# Changing an antibody Fv against a DsrE family protein

The target is a DsrE family protein from Chloroflexota.

Target sequence: MGQVMIHLSRGKEDVERATLAFVVANAGLTAGQDSTILLTLDAVWLATQGYTDGMQASDFAPLSNVISGFIANGGKVWVCGACAKPRAIDASHLIEGATMVGAVAAVEALVGGAQTLSF

Starting heavy (HC) and light (LC) chains, each numbered sequentially: VH: QVQLVQSGAEVKKPGASVKVSCKASGYISKYQIINWVRQAPGQGLEWMGWIVIVNGFTNYAQKVQGRVTMTADTSTSTAYMDLRSLRSDDTAVYYCARAGADDSGNALDVWGQGTTVTVSS VL: DIVMTQTPLSLSVTPGQPASISCKSSQSLLYKNGITYLYWYLQKPGQPPQLLIYKVSNRVSGVPDRFSGSGSGTDFTLKISRVEAEDVGIYYCMQALGMRDTFGQGTKVEIK

Computed backbone of the complex, before any changes:
Amino acid sequence: MGQVMIHLSRGKEDVERATLAFVVANAGLTAGQDSTILLTLDAVWLATQGYTDGMQASDFAPLSNVISGFIANGGKVWVCGACAKPRAIDASHLIEGATMVGAVAAVEALVGGAQTLSF
Amino acid sequence: QVQLVQSGAEVKKPGASVKVSCKASGYISKYQIINWVRQAPGQGLEWMGWIVIVNGFTNYAQKVQGRVTMTADTSTSTAYMDLRSLRSDDTAVYYCARAGADDSGNALDVWGQGTTVTVSS
Amino acid sequence: DIVMTQTPLSLSVTPGQPASISCKSSQSLLYKNGITYLYWYLQKPGQPPQLLIYKVSNRVSGVPDRFSGSGSGTDFTLKISRVEAEDVGIYYCMQALGMRDTFGQGTKVEIK
Repeated sequence: MGQVMIHLSRGKEDVERATLAFVVANAGLTAGQDSTILLTLDAVWLATQGYTDGMQASDFAPLSNVISGFIANGGKVWVCGACAKPRAIDASHLIEGATMVGAVAAVEALVGGAQTLSF
Repeated sequence: QVQLVQSGAEVKKPGASVKVSCKASGYISKYQIINWVRQAPGQGLEWMGWIVIVNGFTNYAQKVQGRVTMTADTSTSTAYMDLRSLRSDDTAVYYCARAGADDSGNALDVWGQGTTVTVSS
Repeated sequence: DIVMTQTPLSLSVTPGQPASISCKSSQSLLYKNGITYLYWYLQKPGQPPQLLIYKVSNRVSGVPDRFSGSGSGTDFTLKISRVEAEDVGIYYCMQALGMRDTFGQGTKVEIK
């Protein structure tokens, strides 16, 4: 089983990009791969409870549904701790299934063979 | 040193609205979370909600859901709390308070001076 | 929402004597990250509240060491080892677990 790591650095400023990143991350699961989405910069807000309410790009499902579906299918949502801390995002603010991680976790996944696409 | 400076006292009639401002002075992160807490005369503290200044993300207490709108102006580092359909039991001192971005977690480490809102006929 | 219950609601203390304030939450404030989201504030007469203790037991810089916080799960205590005149006011516990905060009813501390 291979590893896919999707990196997303944009949130509300580009709802379609954020949605596509989660769609591609979920396609990794459908393809039988271990799939993780790494949220950095302002994308970390997407993993906070209630933040994605009402966010929907044209021609896509609501973003909250896409995210919850990804997690329900066994996808991992990693939140950059270095990005969350200055944003005053506490771990208890995160949606179920999201995890605070440091840069070391991302580097270890890549060194371990994770293949990545950045959005 | 951060200070939170609030707008002045307001007297309103039932059914009106009030908008209280809270300006952060000194160096402040654009990612600040501003909480609103009120205190009726002789009563305890009641949390009303919070707003993230930079993006307008809000959470409201259930008791005031539907009557409150919190907004922010990022360019002036000012948070606003708009309470509608005022009732006499909305008479209170309204405080803004900053959630700390450091080890204190979700603590309210800096408080404004308070704004007295009186609702009477 | 998590309900916070303080006891007693009022304390009258002889100067130099200890005081103890209990705070109970309707559910555990311990999150899976090992942090317990319990905070104490003092509101002195005519002033806004000020933070005393964060995360159960950590004193804010400048808070005298006669103040101590303790507890776990749902049961928490603030102690003042020797009450001084400047300690008069209303003490509040607060939970900040998750997206919504709640305060206890407050405990008024007075000097006899």

All structures and binding effects here are predicted from modelled interfaces, not measured.

## Step 1: HC A99T/G100S

Q: Does HC A99T/G100S cost us any binding?

A: No, predicted binding improves over the start, and this design becomes the reference. Neither CDR-H3 position steadily touches the target before or after, but neighbouring HC Ala101 now rests against target Ala88. The larger side chains may reshape the loop, though neither change can be credited alone.

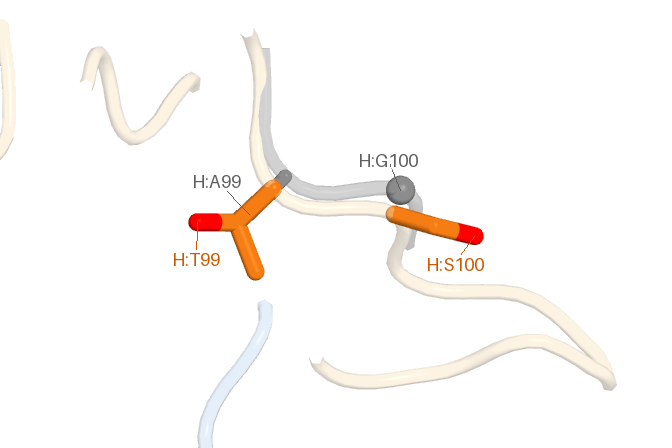
HC A99T/G100S, with old side chains gray and new ones orange; target residues, blue in other close-ups, are too distant to appear. Only one of the repeated predictions is pictured each time, with dashes for its possible hydrogen bonds; the discussion ignores those that don't recur across predictions.

## Step 2: HC N55H/N106M

Q: Would HC N55H/N106M be worth keeping?

A: No, predicted binding declines. In CDR-H2, HC Asn55 has a backbone hydrogen bond with target Lys12, whereas histidine packs against and hydrogen-bonds to target Trp45. In CDR-H3, HC Met106 keeps asparagine's contact with target Asp90 and adds His93. HC Ala101 loses target Ala88, which may outweigh these additions.

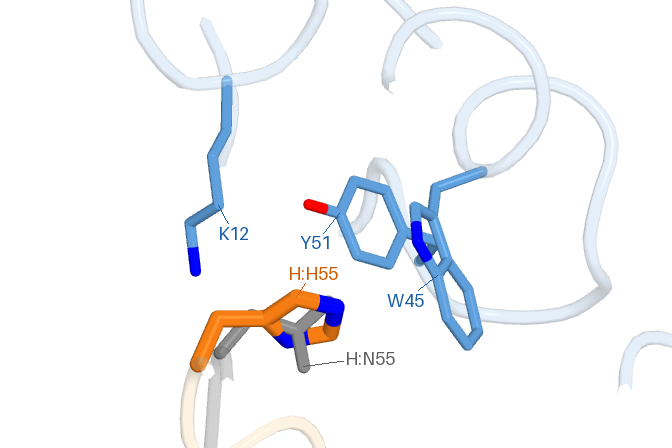
HC N55H with target Lys12, Trp45 and Tyr51.

## Step 3: HC A101D/LC Y37S

Q: Should HC A101D/LC Y37S go into affinity maturation?

A: No, it is predicted to undermine binding severely. In the reference, HC Ala101 touches target Ala88, while LC Tyr37 in CDR-L1 hydrogen-bonds to target Asp90 and lies against Asp90 and Ser92. The variant cannot be placed reliably. Serine may be too short, or aspartate's charge unwelcome beside Ala88; this pair cannot tell us which.

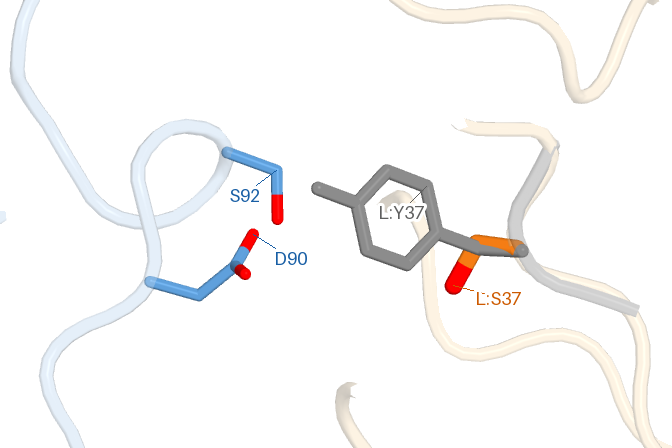
LC Y37S overlaid on the reference pose, with target Asp90 and Ser92.

## Step 4: HC A101S

Q: Does binding go down after HC A101S?

A: No, it stays about level in the prediction, and the reference keeps alanine. Serine meets target Ala88 as alanine does, suggesting that another small side chain fits but its hydroxyl adds little.

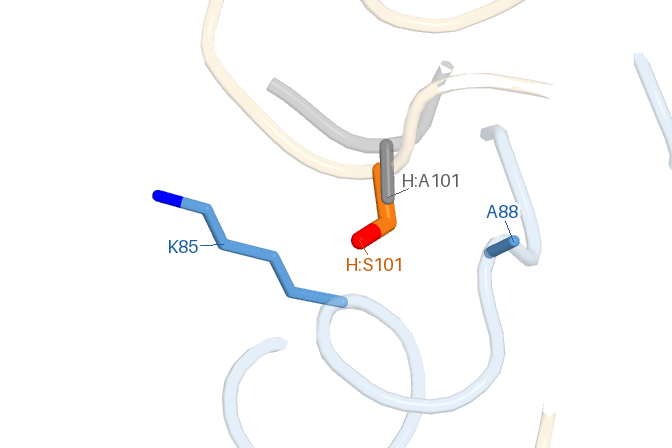
HC A101S with target Lys85 and Ala88.

## Step 5: HC N55H

Q: Does HC N55H alone cost any binding?

A: No, predicted binding roughly holds, and the reference stands. Histidine trades the backbone hydrogen bond with target Lys12 for a hydrogen bond to Asp42 and contact with Trp45 and Tyr51. This apparently even exchange points to HC N106M, or the combination, as the problem in step 2.

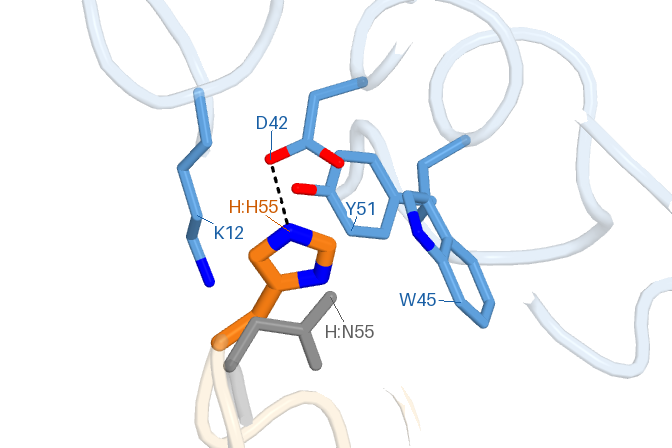
HC N55H with target Lys12, Asp42, Trp45 and Tyr51.

## Step 6: HC N106F

Q: If HC N106F were adopted, would it be worth keeping?

A: No, predicted binding falls sharply. HC Asn106 sits against target Asp90, and with phenylalanine no dependable bound arrangement emerges. A bulky, nonpolar ring probably suits that charged neighbour poorly.

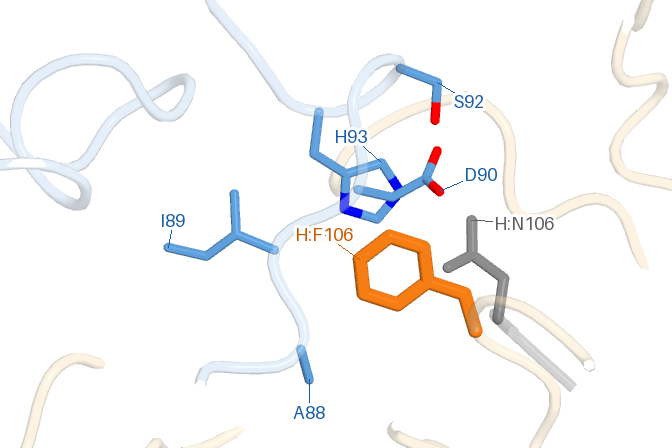
HC N106F with target Ala88, Ile89, Asp90, Ser92 and His93.

## Step 7: HC I28T

Q: Does HC I28T belong in affinity maturation?

A: Yes, it boosts predicted binding and joins the reference. Neither isoleucine nor threonine at this CDR-H1 position makes lasting contact with the target, so the contacts do not explain the gain.

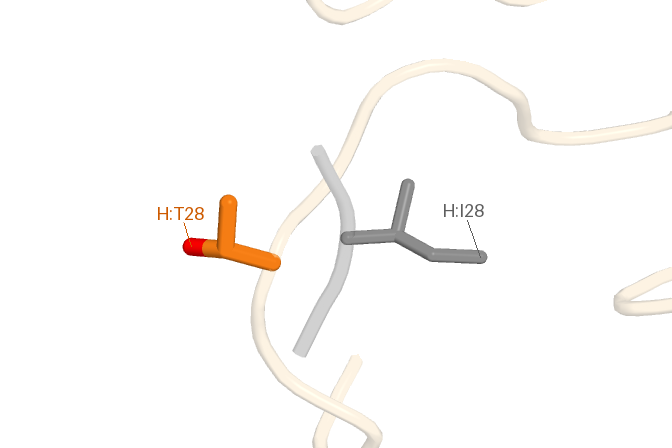
HC I28T, with the earlier binder overlaid on the new pose and no target residue near enough to show.

## Step 8: LC Y37L

Q: Does binding drop after LC Y37L?

A: Yes, predicted binding drops steeply, and the binder's placement becomes uncertain. Leucine is hydrophobic but cannot reproduce tyrosine's hydrogen bond to target Asp90, and it may fit less well against Asp90 and Ser92 than the flat ring does.

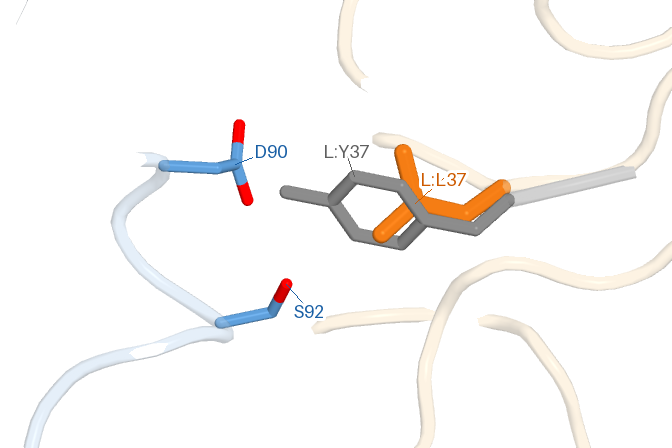
LC Y37L overlaid on the reference pose, with target Asp90 and Ser92.

## Step 9: HC N106H

Q: Is there a binding cost to HC N106H?

A: Yes, a large loss is predicted. Where asparagine simply rests against target Asp90, histidine hydrogen-bonds to Asp90, Ser92 and His93, and HC Asp103 gains a salt bridge with target Lys85. However, HC Asn55 loses its bond to target Lys12, and HC Ala101 leaves target Ala88. Accommodating the ring may shift the binder, at a price the new bonds cannot repay.

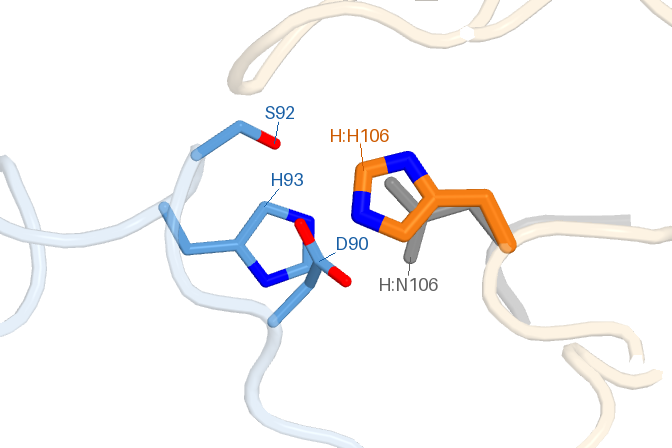
HC N106H with target Asp90, Ser92 and His93.

## Step 10: LC Y31F/Y37N

Q: Would LC Y31F/Y37N be worth adopting?

A: No, predicted binding declines greatly, with no trustworthy model of the complex. In CDR-L1, LC Tyr31 touches target Ala91 and Ser92 and hydrogen-bonds to the Ala91 backbone. Phenylalanine lacks the hydroxyl for that bond, while LC Asn37 probably falls short of target Asp90. Either change, or both, could be responsible.

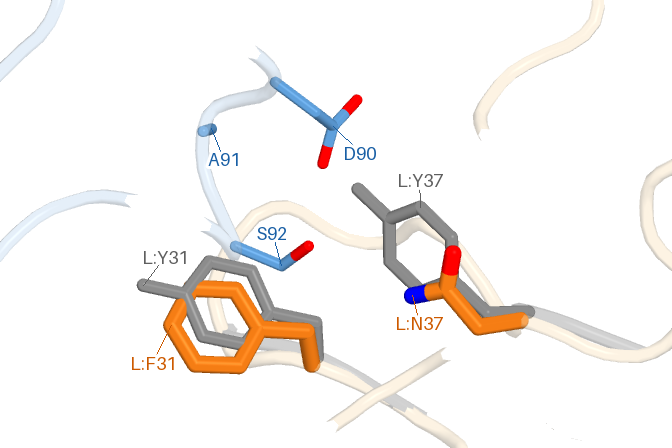
LC Y31F/Y37N overlaid on the reference pose, with target Asp90, Ala91 and Ser92.

## Step 11: LC G98N

Q: Should LC G98N enter affinity maturation?

A: No, it is expected to weaken binding badly. LC Gly98 in CDR-L3 makes backbone hydrogen bonds with target Ser92 and His93. Asparagine holds no stable contact, and the bond between HC Asn55 and target Lys12 also disappears. Such a close approach may need glycine's small size or backbone freedom.

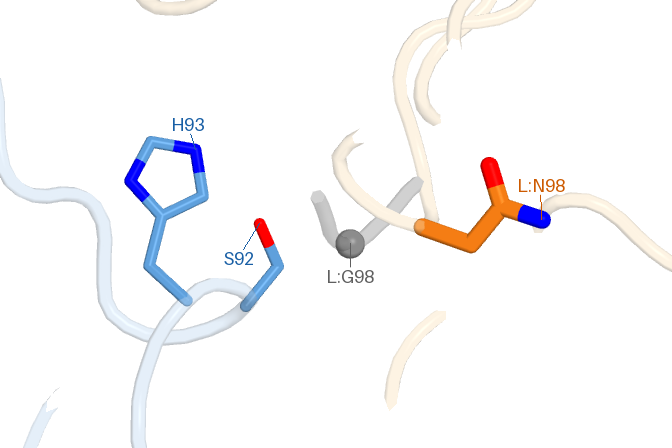
LC G98N with target Ser92 and His93.

## Step 12: HC V54D

Q: After HC V54D, does binding go down?

A: No, predicted binding goes up, and the change enters the reference. Valine at this CDR-H2 position has no consistent target contact, while aspartate lies near target Asp42. Two negative charges should repel, so this contact leaves the improvement unexplained.

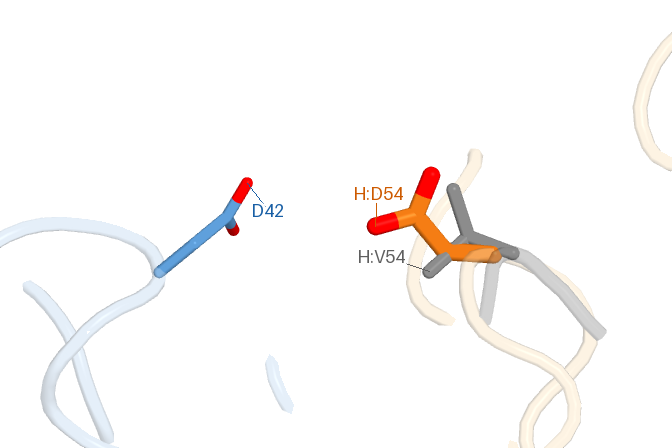
HC V54D with target Asp42.

## Step 13: LC Y37V

Q: Does LC Y37V cost us anything?

A: Yes, much predicted binding is lost, and the model finds no convincing fit. Short, branched valine has no hydroxyl for target Asp90 and probably cannot fill tyrosine's space beside Ser92.

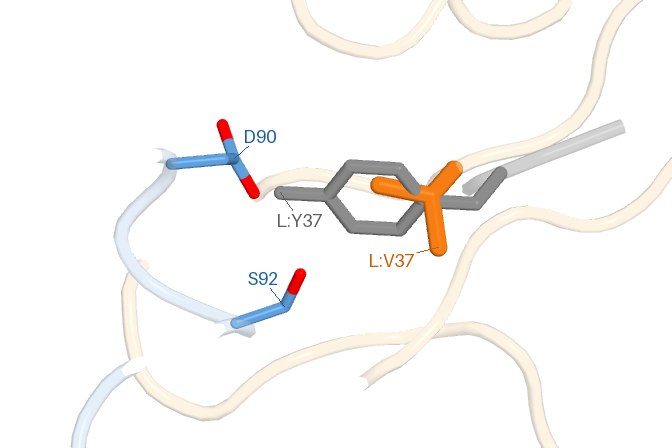
LC Y37V overlaid on the reference pose, with target Asp90 and Ser92.

## Step 14: HC N55H/T99Q

Q: If we adopted HC N55H/T99Q, would it be worth keeping?

A: No, predicted binding declines. In this reference HC Asn55 only grazes target Trp45 and Tyr51; histidine presses against both and Lys12, with a backbone hydrogen bond to Lys12. HC Thr99 brushes target Ala88, and glutamine also brushes His93. These contacts do not explain the loss. Glutamine is a suspect because HC N55H alone is neutral in step 5, although on an earlier reference.

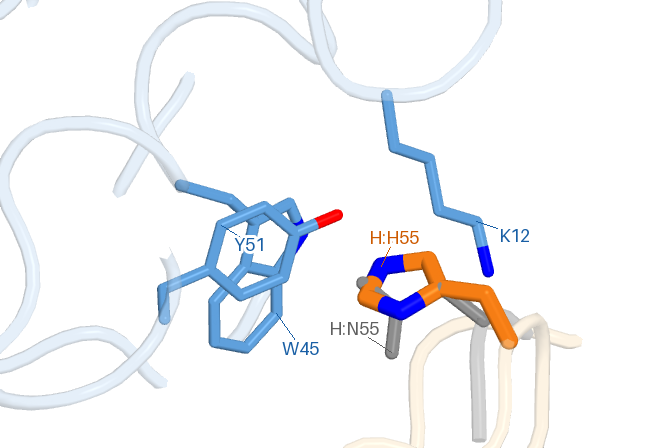
HC N55H with target Lys12, Trp45 and Tyr51.

## The resulting design: HC I28T/V54D/A99T/G100S

The best design carries the changes from steps 1, 7 and 12 and is predicted to bind far better than the start.

Final sequences: VH: QVQLVQSGAEVKKPGASVKVSCKASGYTSKYQIINWVRQAPGQGLEWMGWIVIDNGFTNYAQKVQGRVTMTADTSTSTAYMDLRSLRSDDTAVYYCARTSADDSGNALDVWGQGTTVTVSS VL: DIVMTQTPLSLSVTPGQPASISCKSSQSLLYKNGITYLYWYLQKPGQPPQLLIYKVSNRVSGVPDRFSGSGSGTDFTLKISRVEAEDVGIYYCMQALGMRDTFGQGTKVEIK

Its confidently modelled interface retains the starting contacts. In addition, HC Ala101 touches target Ala88 and makes a backbone hydrogen bond with Lys85, and LC Lys32 forms a salt bridge with target Glu96.

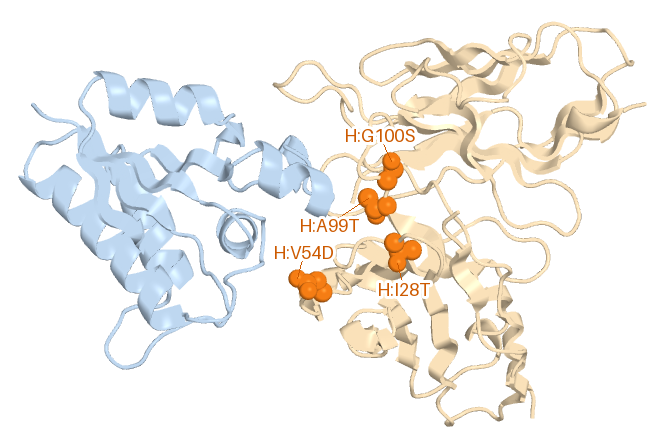
The final complex, with the target pale blue, the binder pale orange and the HC I28T/V54D/A99T/G100S side chains as orange spheres.

## What this target wants from a binder

Along target Asp90 to His93, the predictions favor tyrosine at LC 37, glycine at LC 98 and compact, polar asparagine at HC 106. LC Tyr31 and Met99 also meet this stretch, though neither is tested alone.

Elsewhere, the models retain aromatic and hydrophobic packing: HC Tyr31 on target Pro86 and Arg87, HC Ile33 on target Ala88, and HC Val52 and Phe57 around target Trp45. Small alanine or serine suits HC 101. The predicted gains come from polar residues at positions that initially lack steady contact: HC Thr28, Asp54 and the Thr99/Ser100 pair.

The predictions argue against shrinking LC Tyr37, replacing LC Gly98 with asparagine, or enlarging HC Asn106, even when a larger side chain adds hydrogen bonds.